Substitutions in a minibinder against a bacterial DUF3368 domain-containing protein

Target sequence: MKEPAVTDSSCLIVLERVDQLELLPALFHPLLASPTVRDEFSSQPEWLQVQAPSNTALVNVLRLIMGEGEAEAIALAIERQYLLILDDRKARTWAKRLGIRLIGTAGILVRAKRAGLLGAVRPILEDMEVAGFRMSPQLKQEVLRLAGE

Starting binder: MTLKEEIRAILLEGREAVRKLARRSKGNPRQMRIARNRMTMVNLLLEIGPDFEPKEDAPSVLRSYLFGDKQ

Modelled complex:
């Protein structure tokens, strides 16, 4: 029983870099990406469904204050009423104001451990940091606490 | 009128238009959702205010979103 979700590009990119991309189809179905997010992510796995949002006026307004990929992801999440995978702090603030349920990439690791897909979150978080994923010390500590580590 | 002043004027006009839409949309869930989303966006953009780095197309983009037909 997998929850549907919309993803941003940072989650796809960092999970691929740390060799954990398969967590996504194990946790989410369908998993949607906009064409902009697909283009920022060079791979095209079969389980990733590409869909443009239909509310182009909303995308255009959101694009005034955020990147196009984030704007498209938010518009998709609104029209599908799906969970949104989103890491950018400012974009998350706007998405929350719009009533969107959110999860970050680090939160996906906690969900994966709770589902029995991972034995430990800490080594993956550390690999993510080495790969360039930015995470406050407070977020890292909270993720480890939620994972019982 | 500066671009920032033009944007603010459109947002204030849009806020009034959204209030009218909400009043005439009682009992219509789709129209009420449109009104709530537009009000959220107007308020977000007004709150950003001086930190908003406006693009030349922002006035037309905002009119398209807030008024729907630009007639």
């Amino acid at each position: 029983m997998k929850e549907p979700a919309v993803t941003d590009s940072s989650c796809l990119i960092v999970l691929e870099r740390v060799d954990q991309l398969e967590l996504l189809p194990a946790l989410f179905h369908p998993l949607l990406a906009s064409p902009t997010v697909r283009d920022e992510f060079s791979s095209q796995p079969e389980w990733l469904q590409v869909q443009a949002p239909s509310n182009t006026a909303l995308v255009n307004v959101l694009r005034l204050i955020m990147g196009e990929g984030e704007a498209e992801a938010i518009a998709l999440a609104i029209e599908r009423q799906y969970l949104l995978i989103l890491d950018d702090r400012k974009a998350r603030t706007w998405a929350k104001r719009l009533g969107i349920r959110l999860i970050g990439t680090a939160g996906i690791l906690v969900r994966a451990k709770r589902a029995g897909l991972l034995g430990a979150v800490r080594p993956i978080l550390e690999d993510m940091e080495v790969a360039g994923f930015r995470m406050s010390p407070q977020l890292k500590q909270e993720v480890l606490r939620l994972a019982g580590e | 009128m500066t671009l920032k002043e033009e944007i603010r004027a459109i947002l204030l006009e849009g806020r009034e238009a959204v209030r009218k839409l909400a009043r005439r949309s009682k009992g219509n869930p789709r129209q009420m959702r449109i009104a709530r989303n537009r009000m959220t966006m107007v308020n977000l953009l007004l709150e950003i205010g001086p930190d908003f780095e406006p693009k030349e197309d922002a006035p037309s983009v905002l009119r398209s979103y807030l008024f729907g037909d630009k007639q």

All structures and binding outcomes described here are computed predictions, not laboratory measurements.

1. T40I with L44Y gives a poorer predicted binder than the starting design, which remains the template. In the binder's second helix, Thr40 originally rests against target Arg97 and Leu98, and Leu44 against target Trp94. Neither replacement keeps a steady contact, and the binder docks differently. The larger side chains may not fit this patch, though either could be responsible.

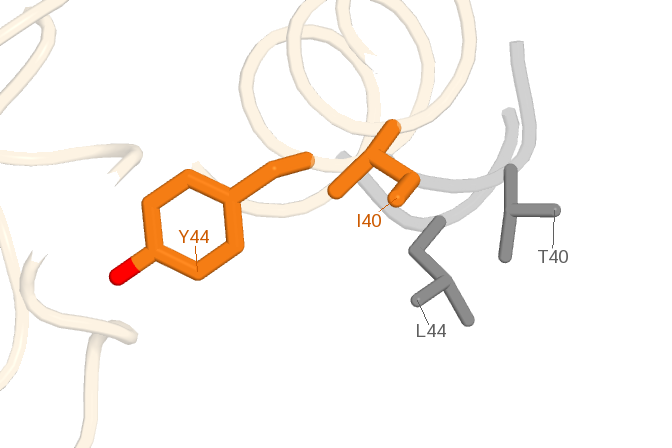
T40I and L44Y with the old binder overlaid on the new pose, old side chains gray and new ones orange; target residues, otherwise blue, are too distant to appear. These views use one predicted model apiece and draw its polar contacts as dashes; the text goes by what most predictions agree on, which may be fewer bonds.

2. V61I with K70E makes a better predicted binder and becomes the template. Ile61, in the binder's third helix, meets the same target residues as valine did: Asn60, Val61 and Leu64. Loop position 70 has no lasting contact before or after. Isoleucine's extra carbon may fill the site more snugly, but the charge reversal could also contribute.

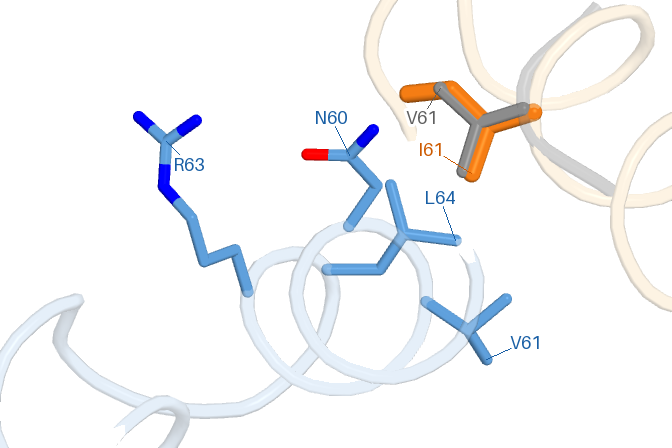
V61I beside target Asn60, Val61, Arg63 and Leu64.

3. T40A with N43E yields a better predicted binder, and both are carried forward. Ala40 keeps threonine's contact with target Leu98 but leaves Arg97, which Asn43 had grazed and Glu43 does not steadily engage. Binder Met41 gains target Val61 and binder Leu44 gains Leu98, while binder Phe52 loses Leu64. A smaller residue at 40 may let the helix settle against the hydrophobic surface, and the added negative charge may suit nearby Arg97.

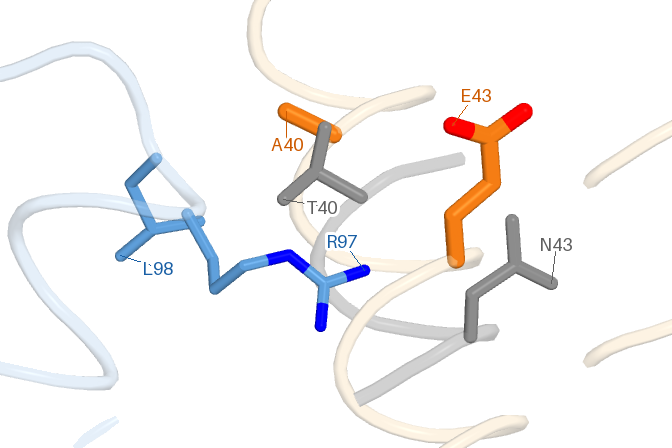
T40A and N43E with target Arg97 and Leu98.

4. I7V with L44I leaves predicted binding about the same, so the template stays. Position 7, in the first helix, makes no steady target contact. Ile44 retains leucine's contacts with target Trp94 and Arg97, but both it and Ala40 lose Leu98. New contacts may compensate: binder Asn37 reaches Leu98, Glu43 forms a salt bridge with Arg97, and Phe52 regains Leu64.

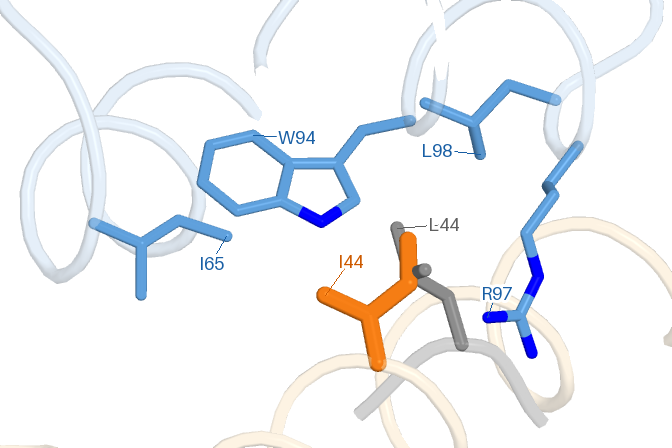
L44I among target Ile65, Trp94, Arg97 and Leu98.

5. E47K with Y65L is a far poorer predicted binder and is dropped. In the template, Glu47 forms a salt bridge with target Arg97, and Tyr65 lies across target Ala57, Leu58 and Val61. The mutant cannot be placed reliably on the target. Lysine would put like charges together, and leucine would probably cover less surface than the ring, so either may be damaging.

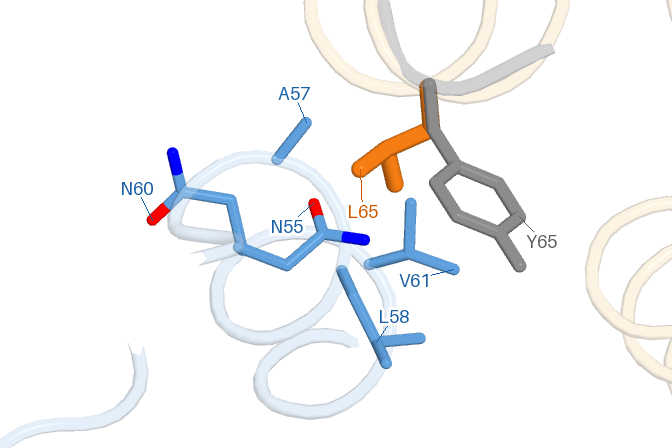
Y65L overlaid on the template's pose, near target Asn55, Ala57, Leu58 and Val61.

6. P50E, I61S and L62K together produce a much poorer predicted binder, leaving the template unchanged. Pro50 has no steady target contact, but binder Ile61 and Leu62 both press against target Val61 and Leu64. No dependable pose emerges for the mutant, plausibly because a small polar serine and a charged lysine make poor partners for that hydrophobic pair.

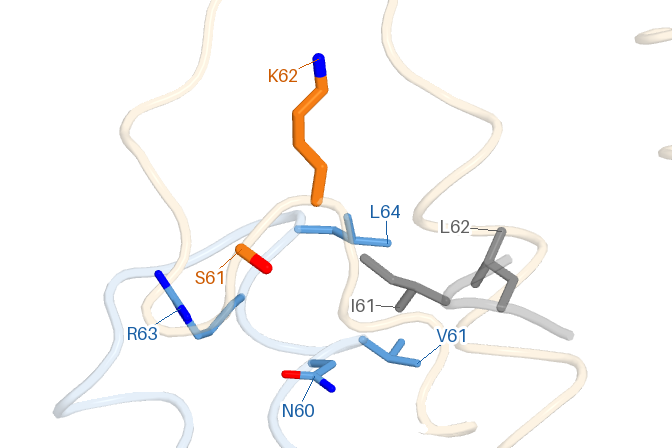
L62K and I61S overlaid on the template's pose, with target Asn60, Val61, Arg63 and Leu64.

7. F52M with L62W makes a far poorer predicted binder and is not kept. The template's loop residue Phe52 leans on target Ile65, and its Leu62 on target Val61 and Leu64. The mutant's placement is too uncertain to read contacts from. Both replacements are hydrophobic, so shape is a likelier problem than polarity, with tryptophan perhaps too bulky at 62.

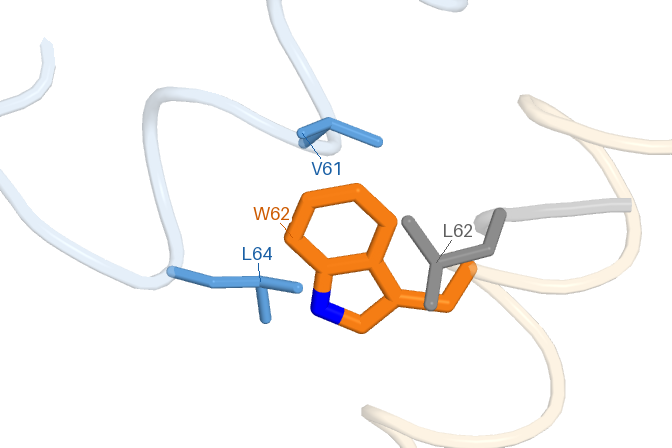
L62W beside target Val61 and Leu64.

8. L62P, Y65L and E70P give a much poorer predicted binder, which is set aside. They replace two third-helix residues that contact target Val61, along with Glu70, which in the current template hydrogen-bonds to target Asn55. No convincing complex results. Proline at 62 probably distorts the helix, but its effect cannot be separated from losing the ring and the hydrogen bond.

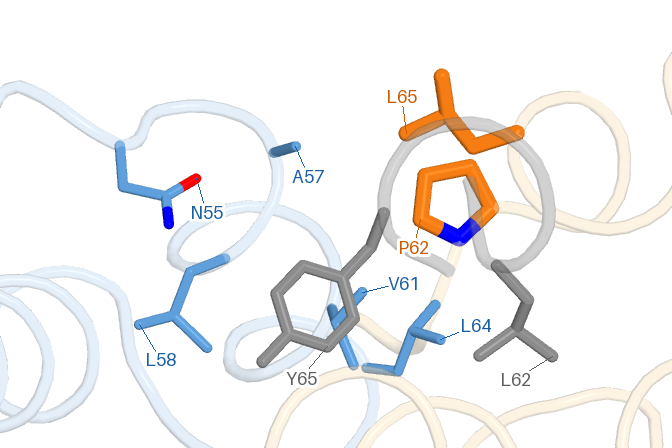
Y65L and L62P overlaid on the template's pose, with target Asn55, Ala57, Leu58, Val61 and Leu64.

9. With L21F, L44I and F52M, the mutant is a comparable predicted binder, and the template stands. Neither residue at 21 engages the target steadily. Binder positions 40 and 44 again lose target Leu98, and Met52 only brushes Leu64 where phenylalanine rested on Ile65. Those contacts appear dispensable, which points to L62W as the main problem in mutant 7.

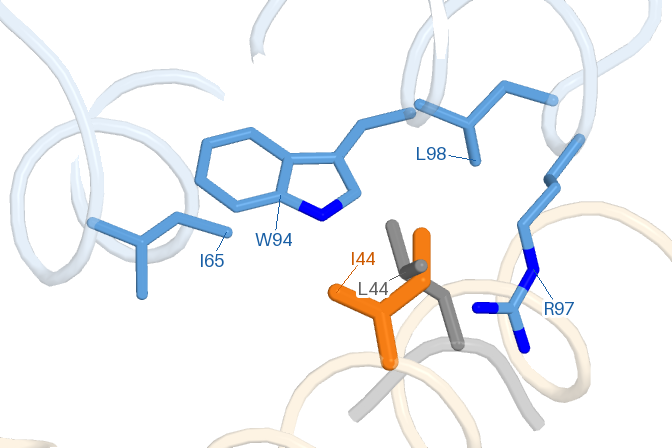
L44I with target Ile65, Trp94, Arg97 and Leu98.

10. N37D with L62F is a poorer predicted binder and is discarded. Asp37, like asparagine, only skims target Ile78. Phe62 keeps leucine's partners, target Val61 and Leu64, and binder Arg33 gains a hydrogen bond to target Gln81. These contacts do not explain the decline. An aromatic ring may fit awkwardly at 62, as mutant 7 suggests, although the new charge at 37 could also matter.

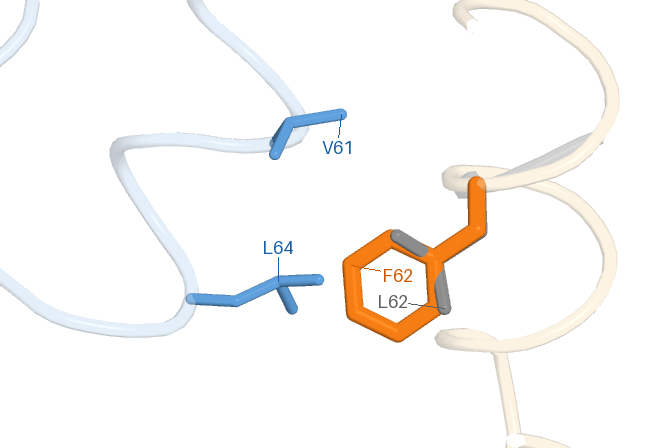
L62F next to target Val61 and Leu64.

11. I48H with E70K results in a far poorer predicted binder, so neither is adopted. Ile48 spans target Ile65 and Trp94, whereas histidine keeps only Trp94, and Lys70 loses the hydrogen bond to target Asn55. The second helix's contacts shift as well: binder Met41 and Leu45 gain Trp94, Leu45 loses Ile65, and Ala40 and Leu44 lose Leu98. A polar ring may unsettle this hydrophobic cluster, with the lost hydrogen bond possibly adding to the cost.

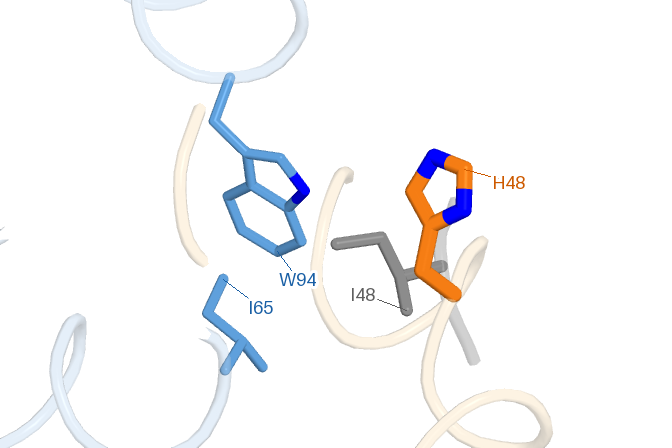
I48H with target Ile65 and Trp94.

12. A40T with I61V gives a poorer predicted binder, and the template holds. Both restore starting residues. Thr40 regains target Arg97 and binder Phe52 regains Leu64, but binder Leu44 loses Leu98. Position 61 keeps the same partners. Since Glu43 and Glu70 are still present, Ala40, Ile61 or both appear to have contributed to the earlier gains.

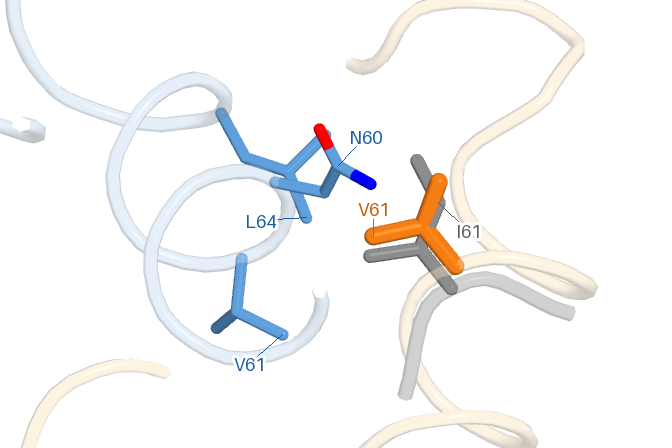
I61V beside target Asn60, Val61 and Leu64.

13. I7V, N37Q and F52M make neither a better nor a poorer predicted binder and are not carried forward. Val7 stays clear of the target, Gln37 grazes target Ile78 as asparagine did, and Met52 trades phenylalanine's contact with target Ile65 for a light touch on Leu64. Again, the loop seems not to need an aromatic residue.

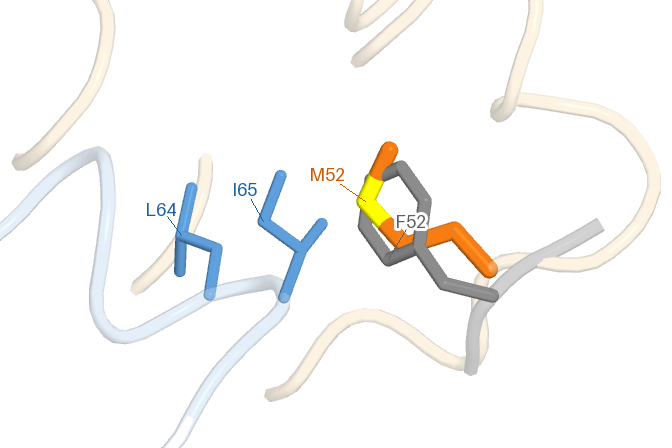
F52M near target Leu64 and Ile65.

14. M41F, Y65F and E70L yield a much poorer predicted binder, and the template is retained. Its Met41 nestles among target Val61, Leu62 and Leu98, where a rigid ring may not fit as a flexible chain does. The mutant also lacks the hydroxyl of Tyr65 and the Glu70 carboxylate that bonds to target Asn55. With no trustworthy pose, the cause remains open.

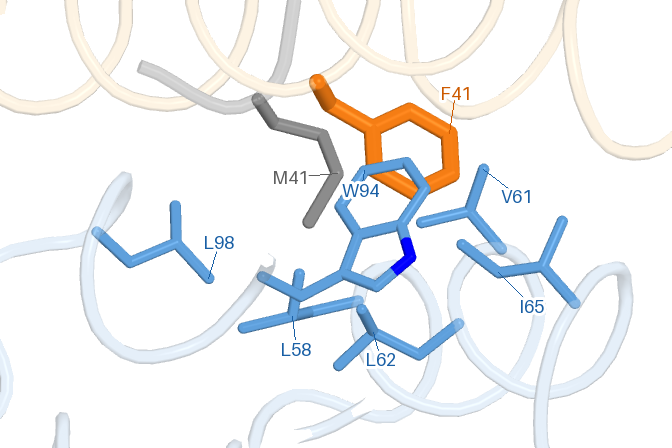
M41F among target Leu58, Val61, Leu62, Ile65, Trp94 and Leu98.

15. L44I, G49L and F52M produce a better predicted binder, which becomes the template. Ile44 holds target Trp94 and Arg97 but not Leu98, Met52 lightly touches Leu64 and Ile65, and binder Gln71 gains target Asn55. Binder Ala40, Met41 and Leu45 lose target Leu98, Val61 and Ile65, respectively, so the contacts offer no clear explanation. L44I and F52M were neutral alongside L21F in mutant 9, which suggests G49L matters here. Position 49 has no steady target contact either way, but leucine favors a helix more than glycine does and may stabilize the binder.

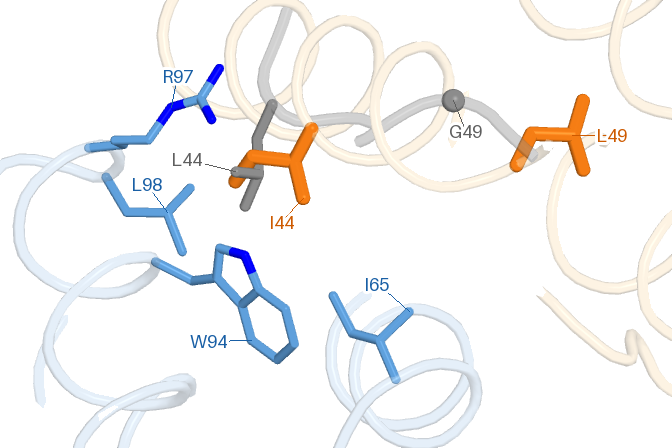
L44I and G49L with target Ile65, Trp94, Arg97 and Leu98.

16. R33I, N37H and Q71G give an essentially equivalent predicted binder, so the template is unchanged. His37 keeps asparagine's contact with target Leu98, adds a hydrogen bond to its backbone and reaches Ile78. However, Ile33 loses arginine's hydrogen bond to target Gln81, and Gly71 scarcely reaches Asn55. Target Val61 gains binder Met41 but loses binder Leu62. The gains and losses may simply cancel.

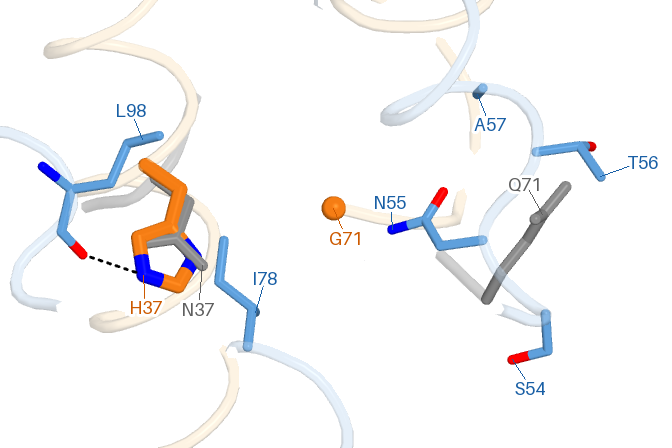
N37H and Q71G with target residues including Asn55, Ile78 and Leu98.

The best design overall is mutant 15, carrying T40A, N43E, L44I, G49L, F52M, V61I and K70E. It is a far better predicted binder than the start, with a confidently modelled interface.

Final binder: MTLKEEIRAILLEGREAVRKLARRSKGNPRQMRIARNRMAMVEILLEILPDMEPKEDAPSILRSYLFGDEQ

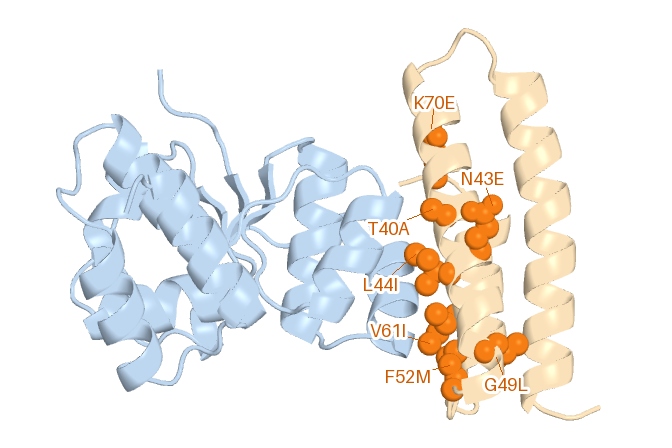
The final complex, with the target pale blue, the binder pale orange and side chains that differ from the start as orange spheres.

For this target, the predictions favor two binder helices presenting closely fitted hydrophobic side chains. On the third helix, Ala58, Ile61 and Leu62 cover target Leu64, and the latter two also meet Val61, while Tyr65 lies across target Ala57, Leu58 and Val61. On the second, flexible Met41 meets target Leu62 and Leu98, leucine or isoleucine at 44 meets Trp94 and Arg97, and Ile48 meets Ile65. Polar contacts complete the site, with binder Glu47 pairing with target Arg97 and binder Arg33 with Gln81. The favored designs also have a small residue at 40, glutamates at 43 and 70 and, in the best one, a helix-forming residue at 49, though none of these was tested alone. Position 52 accepts phenylalanine or methionine.

The predictions disfavor mutants with aromatic rings at binder positions 41, 44 or 62, polar or charged residues at 48, 61 or 62, lysine opposite target Arg97, proline within the third helix, or a replacement for Tyr65. Each of these came with other substitutions, so the individual cautions are inferences.